# Substitutions in an antibody Fv against RsfS

The binder, an antibody Fv, covered a surface of the Bacteroidota ribosomal silencing factor RsfS where strands, helices and loops met. Aromatic and aliphatic side chains lay there among charged ones, most of them acidic.

Target sequence: MVKTVKDPLVSKLTKALKSKKAQNILVLDMRETGQNVCDFFIICHGTSGVQAQGIAENSIRELRKEEGFKPIQVEGLANAEWILVDYGNVVAHIFREDMREFFRLEDLWADAKITTV

Starting design: VH: EVQLLESGGGLVQPGGSLRLSCAASGFDIRLYYMSWVRQAPGKGLEWVSSIIISPLLTYYADSVKGRFTISRDNSKNTLYLQMNSLRAEDTAVYYCARFGVGKSGSPEYQPVWGQGTTVTVSS VL: QAVLTQPASLSASPGASASLTCTLRSGISVGNHLIYWYQQKPGSPPQYLLRYKSDSDKQQGSGVPSRFSGSKDASANAGILLISGLQSEDEADYYCMILRFPGGVFGGGTKLTVL

A model of the two together, with the target as the first chain:
Amino acid sequence: MVKTVKDPLVSKLTKALKSKKAQNILVLDMRETGQNVCDFFIICHGTSGVQAQGIAENSIRELRKEEGFKPIQVEGLANAEWILVDYGNVVAHIFREDMREFFRLEDLWADAKITTV
Amino acid sequence: EVQLLESGGGLVQPGGSLRLSCAASGFDIRLYYMSWVRQAPGKGLEWVSSIIISPLLTYYADSVKGRFTISRDNSKNTLYLQMNSLRAEDTAVYYCARFGVGKSGSPEYQPVWGQGTTVTVSS
Amino acid sequence: QAVLTQPASLSASPGASASLTCTLRSGISVGNHLIYWYQQKPGSPPQYLLRYKSDSDKQQGSGVPSRFSGSKDASANAGILLISGLQSEDEADYYCMILRFPGGVFGGGTKLTVL
Repeated sequence: MVKTVKDPLVSKLTKALKSKKAQNILVLDMRETGQNVCDFFIICHGTSGVQAQGIAENSIRELRKEEGFKPIQVEGLANAEWILVDYGNVVAHIFREDMREFFRLEDLWADAKITTV
Repeated sequence: EVQLLESGGGLVQPGGSLRLSCAASGFDIRLYYMSWVRQAPGKGLEWVSSIIISPLLTYYADSVKGRFTISRDNSKNTLYLQMNSLRAEDTAVYYCARFGVGKSGSPEYQPVWGQGTTVTVSS
Repeated sequence: QAVLTQPASLSASPGASASLTCTLRSGISVGNHLIYWYQQKPGSPPQYLLRYKSDSDKQQGSGVPSRFSGSKDASANAGILLISGLQSEDEADYYCMILRFPGGVFGGGTKLTVL
């Protein structure tokens, strides 16, 4: 059964990422992969480290405004090469563009259903 | 020259501990998928553990979870594998490996393996 | 069920071709995976041969002859390493691998004998 189910956190997070012009936003739905790591990855990039950092900081700020959406963990923000924002069931990955191309994270979860936003 | 050099293997009794080191040169371990892979005598290759350093993400094969810990020292560009509660089945050559996944044919996107360090767990 | 399955052995004559298969477990599609191939000779670490996802997304290892090539058989759910023009030095163990972030998985290996 193929099913895309809206998740309120995914919707709010992708909206916040888009508002700061995050590029090539992908939602990886991992609920049916049998790997119980999390429900969704969101993968995007900024064209520079400064932009990637700004995207991440804005998304954290915006989601905090939405009451109760506070990250469990934020990593990589200072060097802004690959920024991880962990909300538990949803994990956002905000890359600097060249690092996204280098790591190819979305190609390493081949079982996930991918939606372009 | 890109190089990985493992050390710290040896003979140890069951229940003992060893710490393996992997000194990297010619590249920055923070920029790669870094792994430990082992090979028991006469057997195939077995993935043991992986680390991404920033953000910090670690992964372990089920056979070693709770007993092995992967870590690094960024200032020494060195990867570690702490192995506790060793068992006879942990006897193997342990390889340090770098994995790149980018499309370019440039050397920085190619996997690199060390020469291996031998761990023998025996009474 | 193993994630990657390789036949334990394969024999072929010098000058012939060998087709080494790496079959993915049901529920894991070969089409989306980067399939890595390694050669290993006794007493040596594995040597990277090539990586294949598609004809537009592949990489030959440095110094690896073009007679080594990768492909996929979607109907068999398998990655394929083709070695043409077999030479005696091609006698080795061959492993396939996929990355399943943040780790990886190896096949059991195929021992290729060149007779």

All structures and outcomes described here were computed, and none was measured in an assay. The prefixes H: and L: mark the binder's heavy and light chains, and target residues have no prefix. Numbering is sequential along each chain.

## L:H33R and L:F101N

L:H33 in CDR-L1 rested against A110, and L:F101 in CDR-L3 against W109. With L:H33R and L:F101N, predicted affinity rose, and both substitutions were kept.

The arginine retained A110 and formed a salt bridge with D111. The asparagine still touched W109 and hydrogen-bonded to Q35, L108 and D111. Polar partners probably suited this acidic loop, although neither substitution was tested alone.

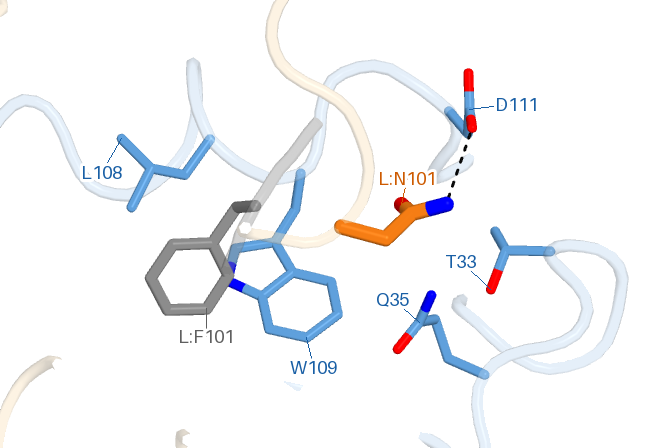
L:F101N near T33, Q35, L108, W109 and D111, with the old side chain gray, the new one orange and target residues blue. Throughout, dashed lines are the polar contacts of just the one model drawn; the discussion ignores those that don't recur across predictions.

## H:G102F and L:R100Y

H:G102 in CDR-H3 grazed E101, F102 and R104, while L:R100 paired with the charge of D111. The mutant carrying H:G102F and L:R100Y ranked far lower.

The phenylalanine packed against F102, but the tyrosine could not maintain the salt bridge, and H:V101 lost a backbone hydrogen bond to R104. These losses may have outweighed the added packing.

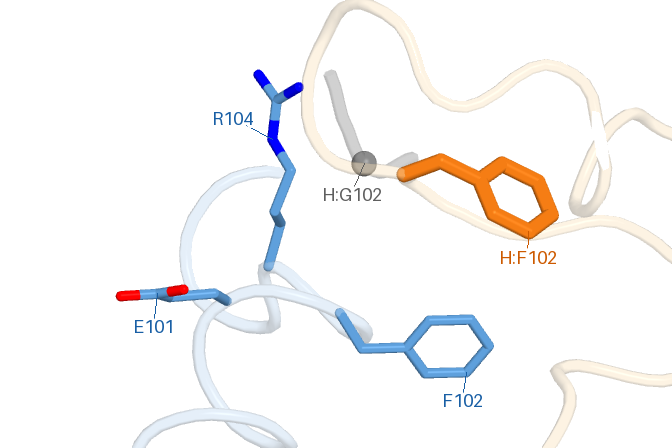
H:G102F beside E101, F102 and R104.

## H:I53K and L:L99Y

H:I53K changed a CDR-H2 residue lying against W82, and L:L99Y a CDR-L3 residue lying against L108. This mutant ranked higher and became the best design so far.

Both contacts survived. The lysine added a hydrogen bond to the W82 backbone, and H:G102 made a backbone hydrogen bond with F102. These bonds plausibly helped, but either substitution could have been responsible.

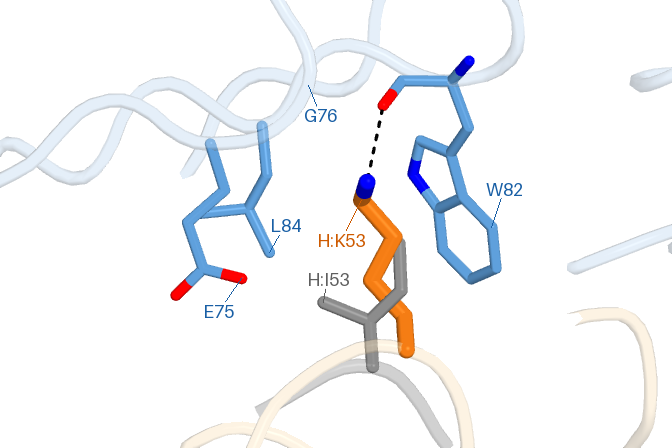
H:I53K with E75, G76, W82 and L84.

## H:I52A

H:I52 in CDR-H2 sat among W82, F103 and W109. When it was shortened to alanine, predicted affinity fell sharply.

The alanine made no steady contact, the binder shifted, and contacts with F102, E75 and L84 were lost elsewhere. Isoleucine probably steadied the interface by filling the space between the aromatic rings.

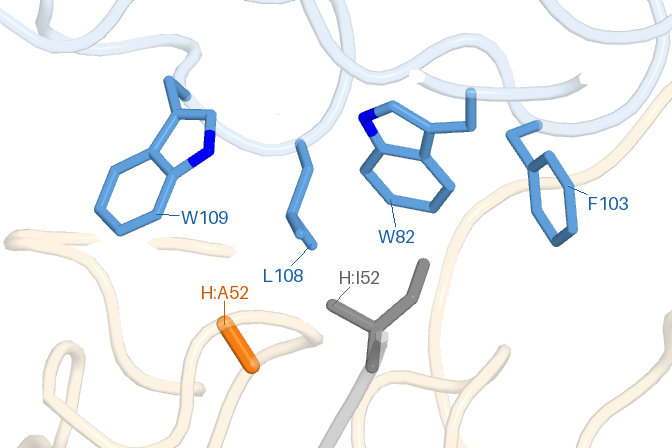
H:I52A among W82, F103, L108 and W109.

## H:S54A and L:N101D

H:S54 hydrogen-bonded to E75, while L:N101 bonded to T33 and touched W109 and D111. H:S54A with L:N101D left the ranking essentially unchanged, and neither was adopted.

Both hydrogen bonds disappeared, and the aspartate lay near the like charge of D111. Its backbone bond with L108 and a new salt bridge between H:R30 and E81 may have compensated.

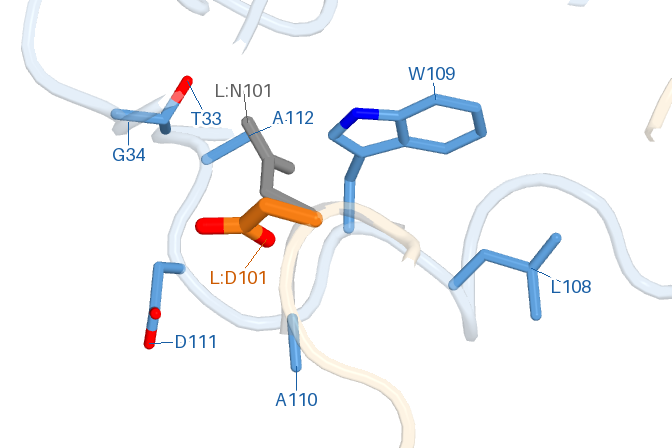
L:N101D near T33, L108, W109 and D111.

## H:K53L and L:R100W

H:K53 bonded to the W82 backbone, and L:R100 engaged the A110 backbone and the charge of D111. Introducing H:K53L and L:R100W lowered the rank.

The leucine packed against W82 and L84, while the tryptophan only brushed the target. Hydrophobic bulk apparently did not replace the lost hydrogen bonds and salt bridge.

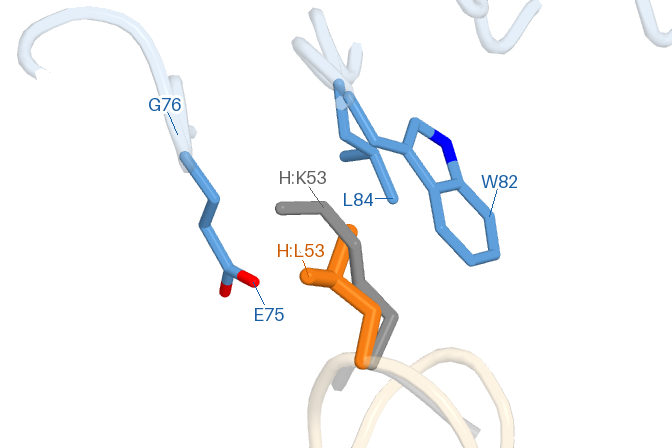
H:K53L beside E75, G76, W82 and L84.

## H:I52Y and H:V101Q

H:I52Y altered the residue contacting W82, F103 and W109, and H:V101Q the CDR-H3 residue contacting R104 and L108. A large fall in predicted affinity followed.

Both new residues hydrogen-bonded to the F103 backbone, but the tyrosine lost W109, and H:G102 lost its bond with F102. The larger side chains may have fitted poorly despite their added bonds.

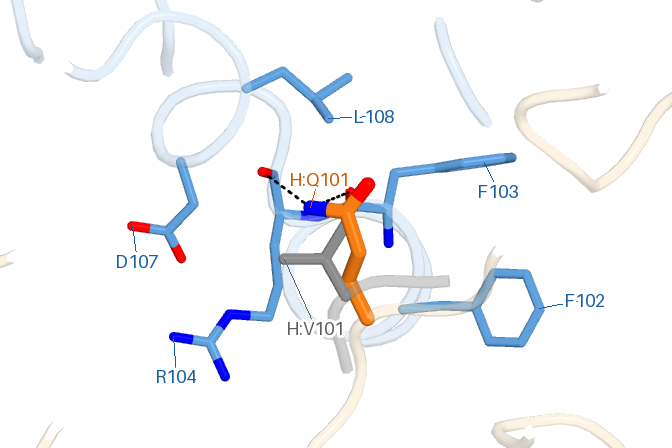
H:V101Q with F102, F103, R104, D107 and L108.

## H:Y33L

H:Y33 in CDR-H1 leaned on L108. With leucine in its place, the mutant ranked higher, and the substitution was carried forward.

The leucine scarcely reached L108, so its own contacts did not explain the gain. It may have let other residues settle: H:K53 reached L84, H:L57 reached F41, and L:R100 gained a backbone bond with D111.

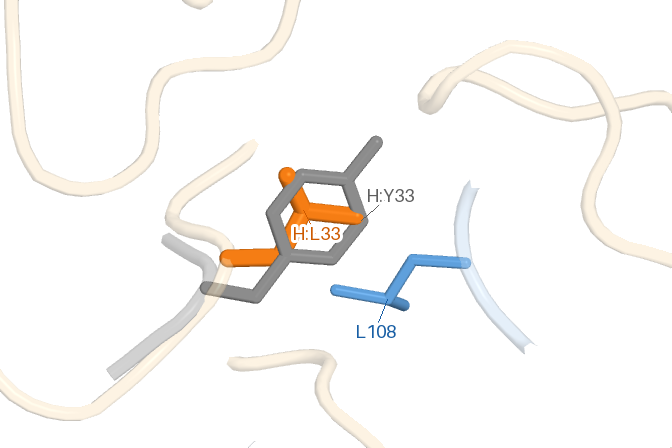
H:Y33L next to L108.

## H:L57I and L:Y99L

H:L57 in CDR-H2 touched F41, W82, L84 and W109, and L:Y99 touched L108. Combining H:L57I with the reversion L:Y99L made predicted affinity fall steeply.

The restored leucine still met L108, but the isoleucine lost F41 and L84. Branching nearer the backbone may have suited these strands poorly, though removing the tyrosine could also have contributed.

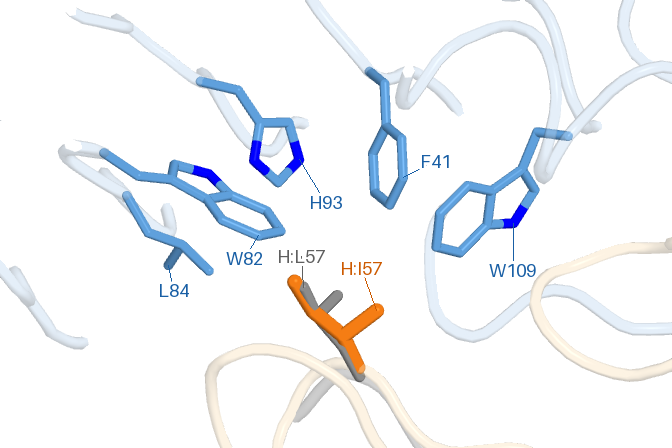
H:L57I among F41, W82, L84, H93 and W109.

## H:K103A

H:K103 in CDR-H3 formed a salt bridge with E101. The alanine mutant ranked about level with the best design so far and was not retained.

Alanine only skimmed E101 and F102. The bridge apparently contributed little, as is common when water competes for charged groups.

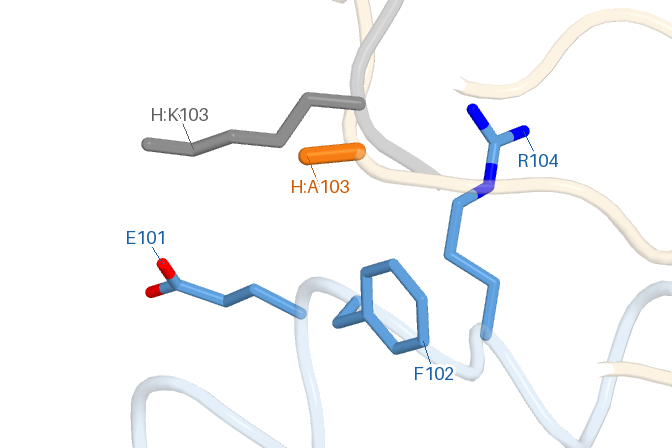
H:K103A near E101, F102 and R104.

## H:L57M and H:V101T

H:L57M replaced the leucine against F41, W82, L84 and W109, and H:V101T the valine against R104 and L108. Predicted affinity fell.

Methionine gained H93 but lost W82, while threonine hydrogen-bonded to the backbones of F103 and R104. The altered packing, or the cost of stripping water from a hydroxyl, may have outweighed those bonds.

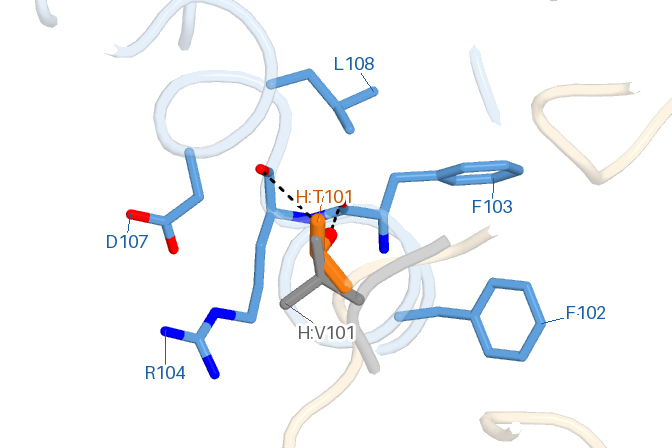
H:V101T beside F102, F103, R104, D107 and L108.

## L:Y99N and L:R100K

L:Y99 contacted L108, while L:R100 supplemented its salt bridge with backbone bonds to A110 and D111. Together, L:Y99N and L:R100K ranked lower.

Asparagine still touched L108 and lysine kept the bridge, but the backbone bonds vanished, as did some heavy-chain packing against F102 and F103. Positive charge alone may not have reproduced the role of arginine.

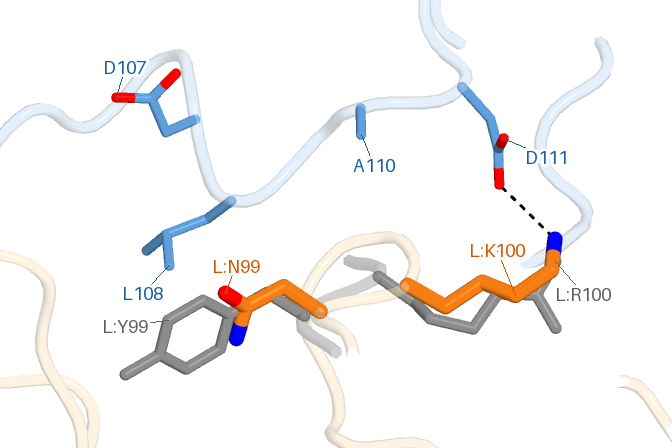
L:Y99N and L:R100K with D107, L108, A110 and D111.

## H:L31K and H:K53G

H:L31 in CDR-H1 lay against F102 and F103, and H:K53 against W82 and L84. After H:L31K and H:K53G, predicted affinity fell.

The new lysine kept only F102, and glycine gave up the W82 hydrogen bond and nearly all contact. Poorer coverage of either aromatic site could have explained the result.

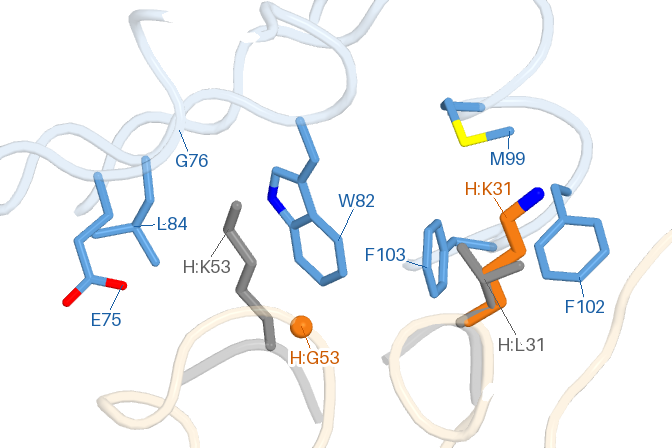
H:L31K and H:K53G near W82, L84, F102 and F103.

## L:L34S and L:R100K

L:L34 in CDR-L1 rested on D107, and L:R100 held A110 and D111. The mutant with L:L34S and L:R100K ranked much lower.

Serine hydrogen-bonded to D107, while lysine again kept only the salt bridge. The repeated loss of backbone bonds suggested a cost for lysine, and the missing leucine packing may have added to it.

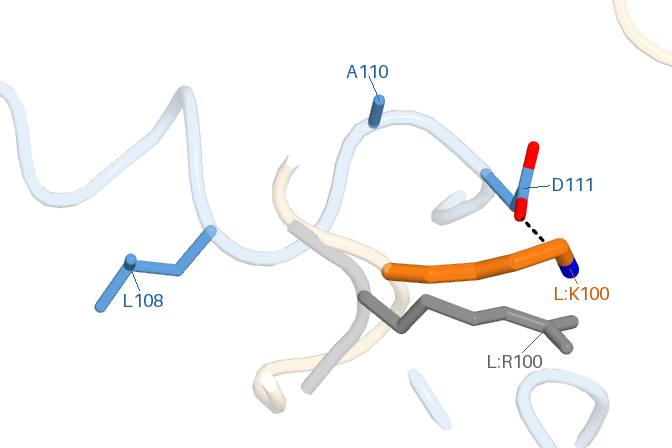
L:R100K beside L108, A110 and D111.

## The design with H:Y33L, H:I53K, L:H33R, L:L99Y and L:F101N

The best design overall carried these five substitutions and ranked far higher than the start, with a confidently predicted interface.

Its sequence: VH: EVQLLESGGGLVQPGGSLRLSCAASGFDIRLYLMSWVRQAPGKGLEWVSSIIKSPLLTYYADSVKGRFTISRDNSKNTLYLQMNSLRAEDTAVYYCARFGVGKSGSPEYQPVWGQGTTVTVSS VL: QAVLTQPASLSASPGASASLTCTLRSGISVGNRLIYWYQQKPGSPPQYLLRYKSDSDKQQGSGVPSRFSGSKDASANAGILLISGLQSEDEADYYCMIYRNPGGVFGGGTKLTVL

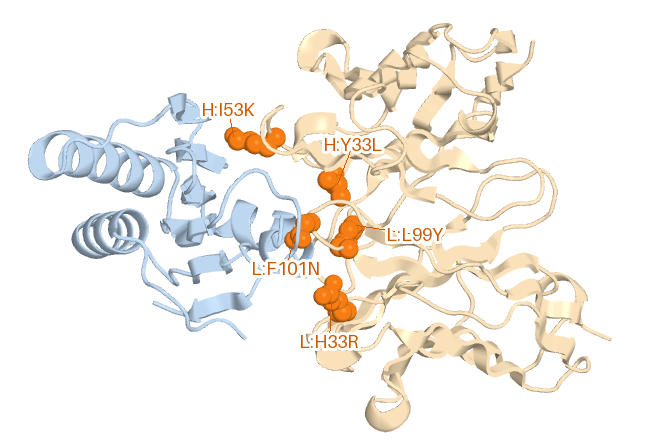
The whole complex, with the target pale blue, the binder pale orange and side chains that differ from the start as orange spheres.

## What the predictions favored

On the hydrophobic surface, the predictions favored closely fitting aliphatic side chains. The clearest case was H:I52 against W82, F103 and W109. Paired substitutions also supported H:L57 against the strands, H:L31 against F102 and F103, and H:V101 against R104 and L108. At H:33, leucine was preferred to tyrosine.

Around this core, the favored design placed H:K53 at the W82 backbone, L:R33 and L:R100 at D111, L:N101 near T33 and W109, L:Y99 on L108 and L:L34 on D107. The charge of H:K103 appeared dispensable.

The predictions argued against shrinking H:I52 and, less directly, against enlarging it or H:G102, reshaping H:L57, making H:V101 polar, or replacing H:K53 or L:R100, all of which were tried only in pairs. Extra hydrogen bonds did not raise predicted affinity in the mutants that also disturbed the aliphatic core.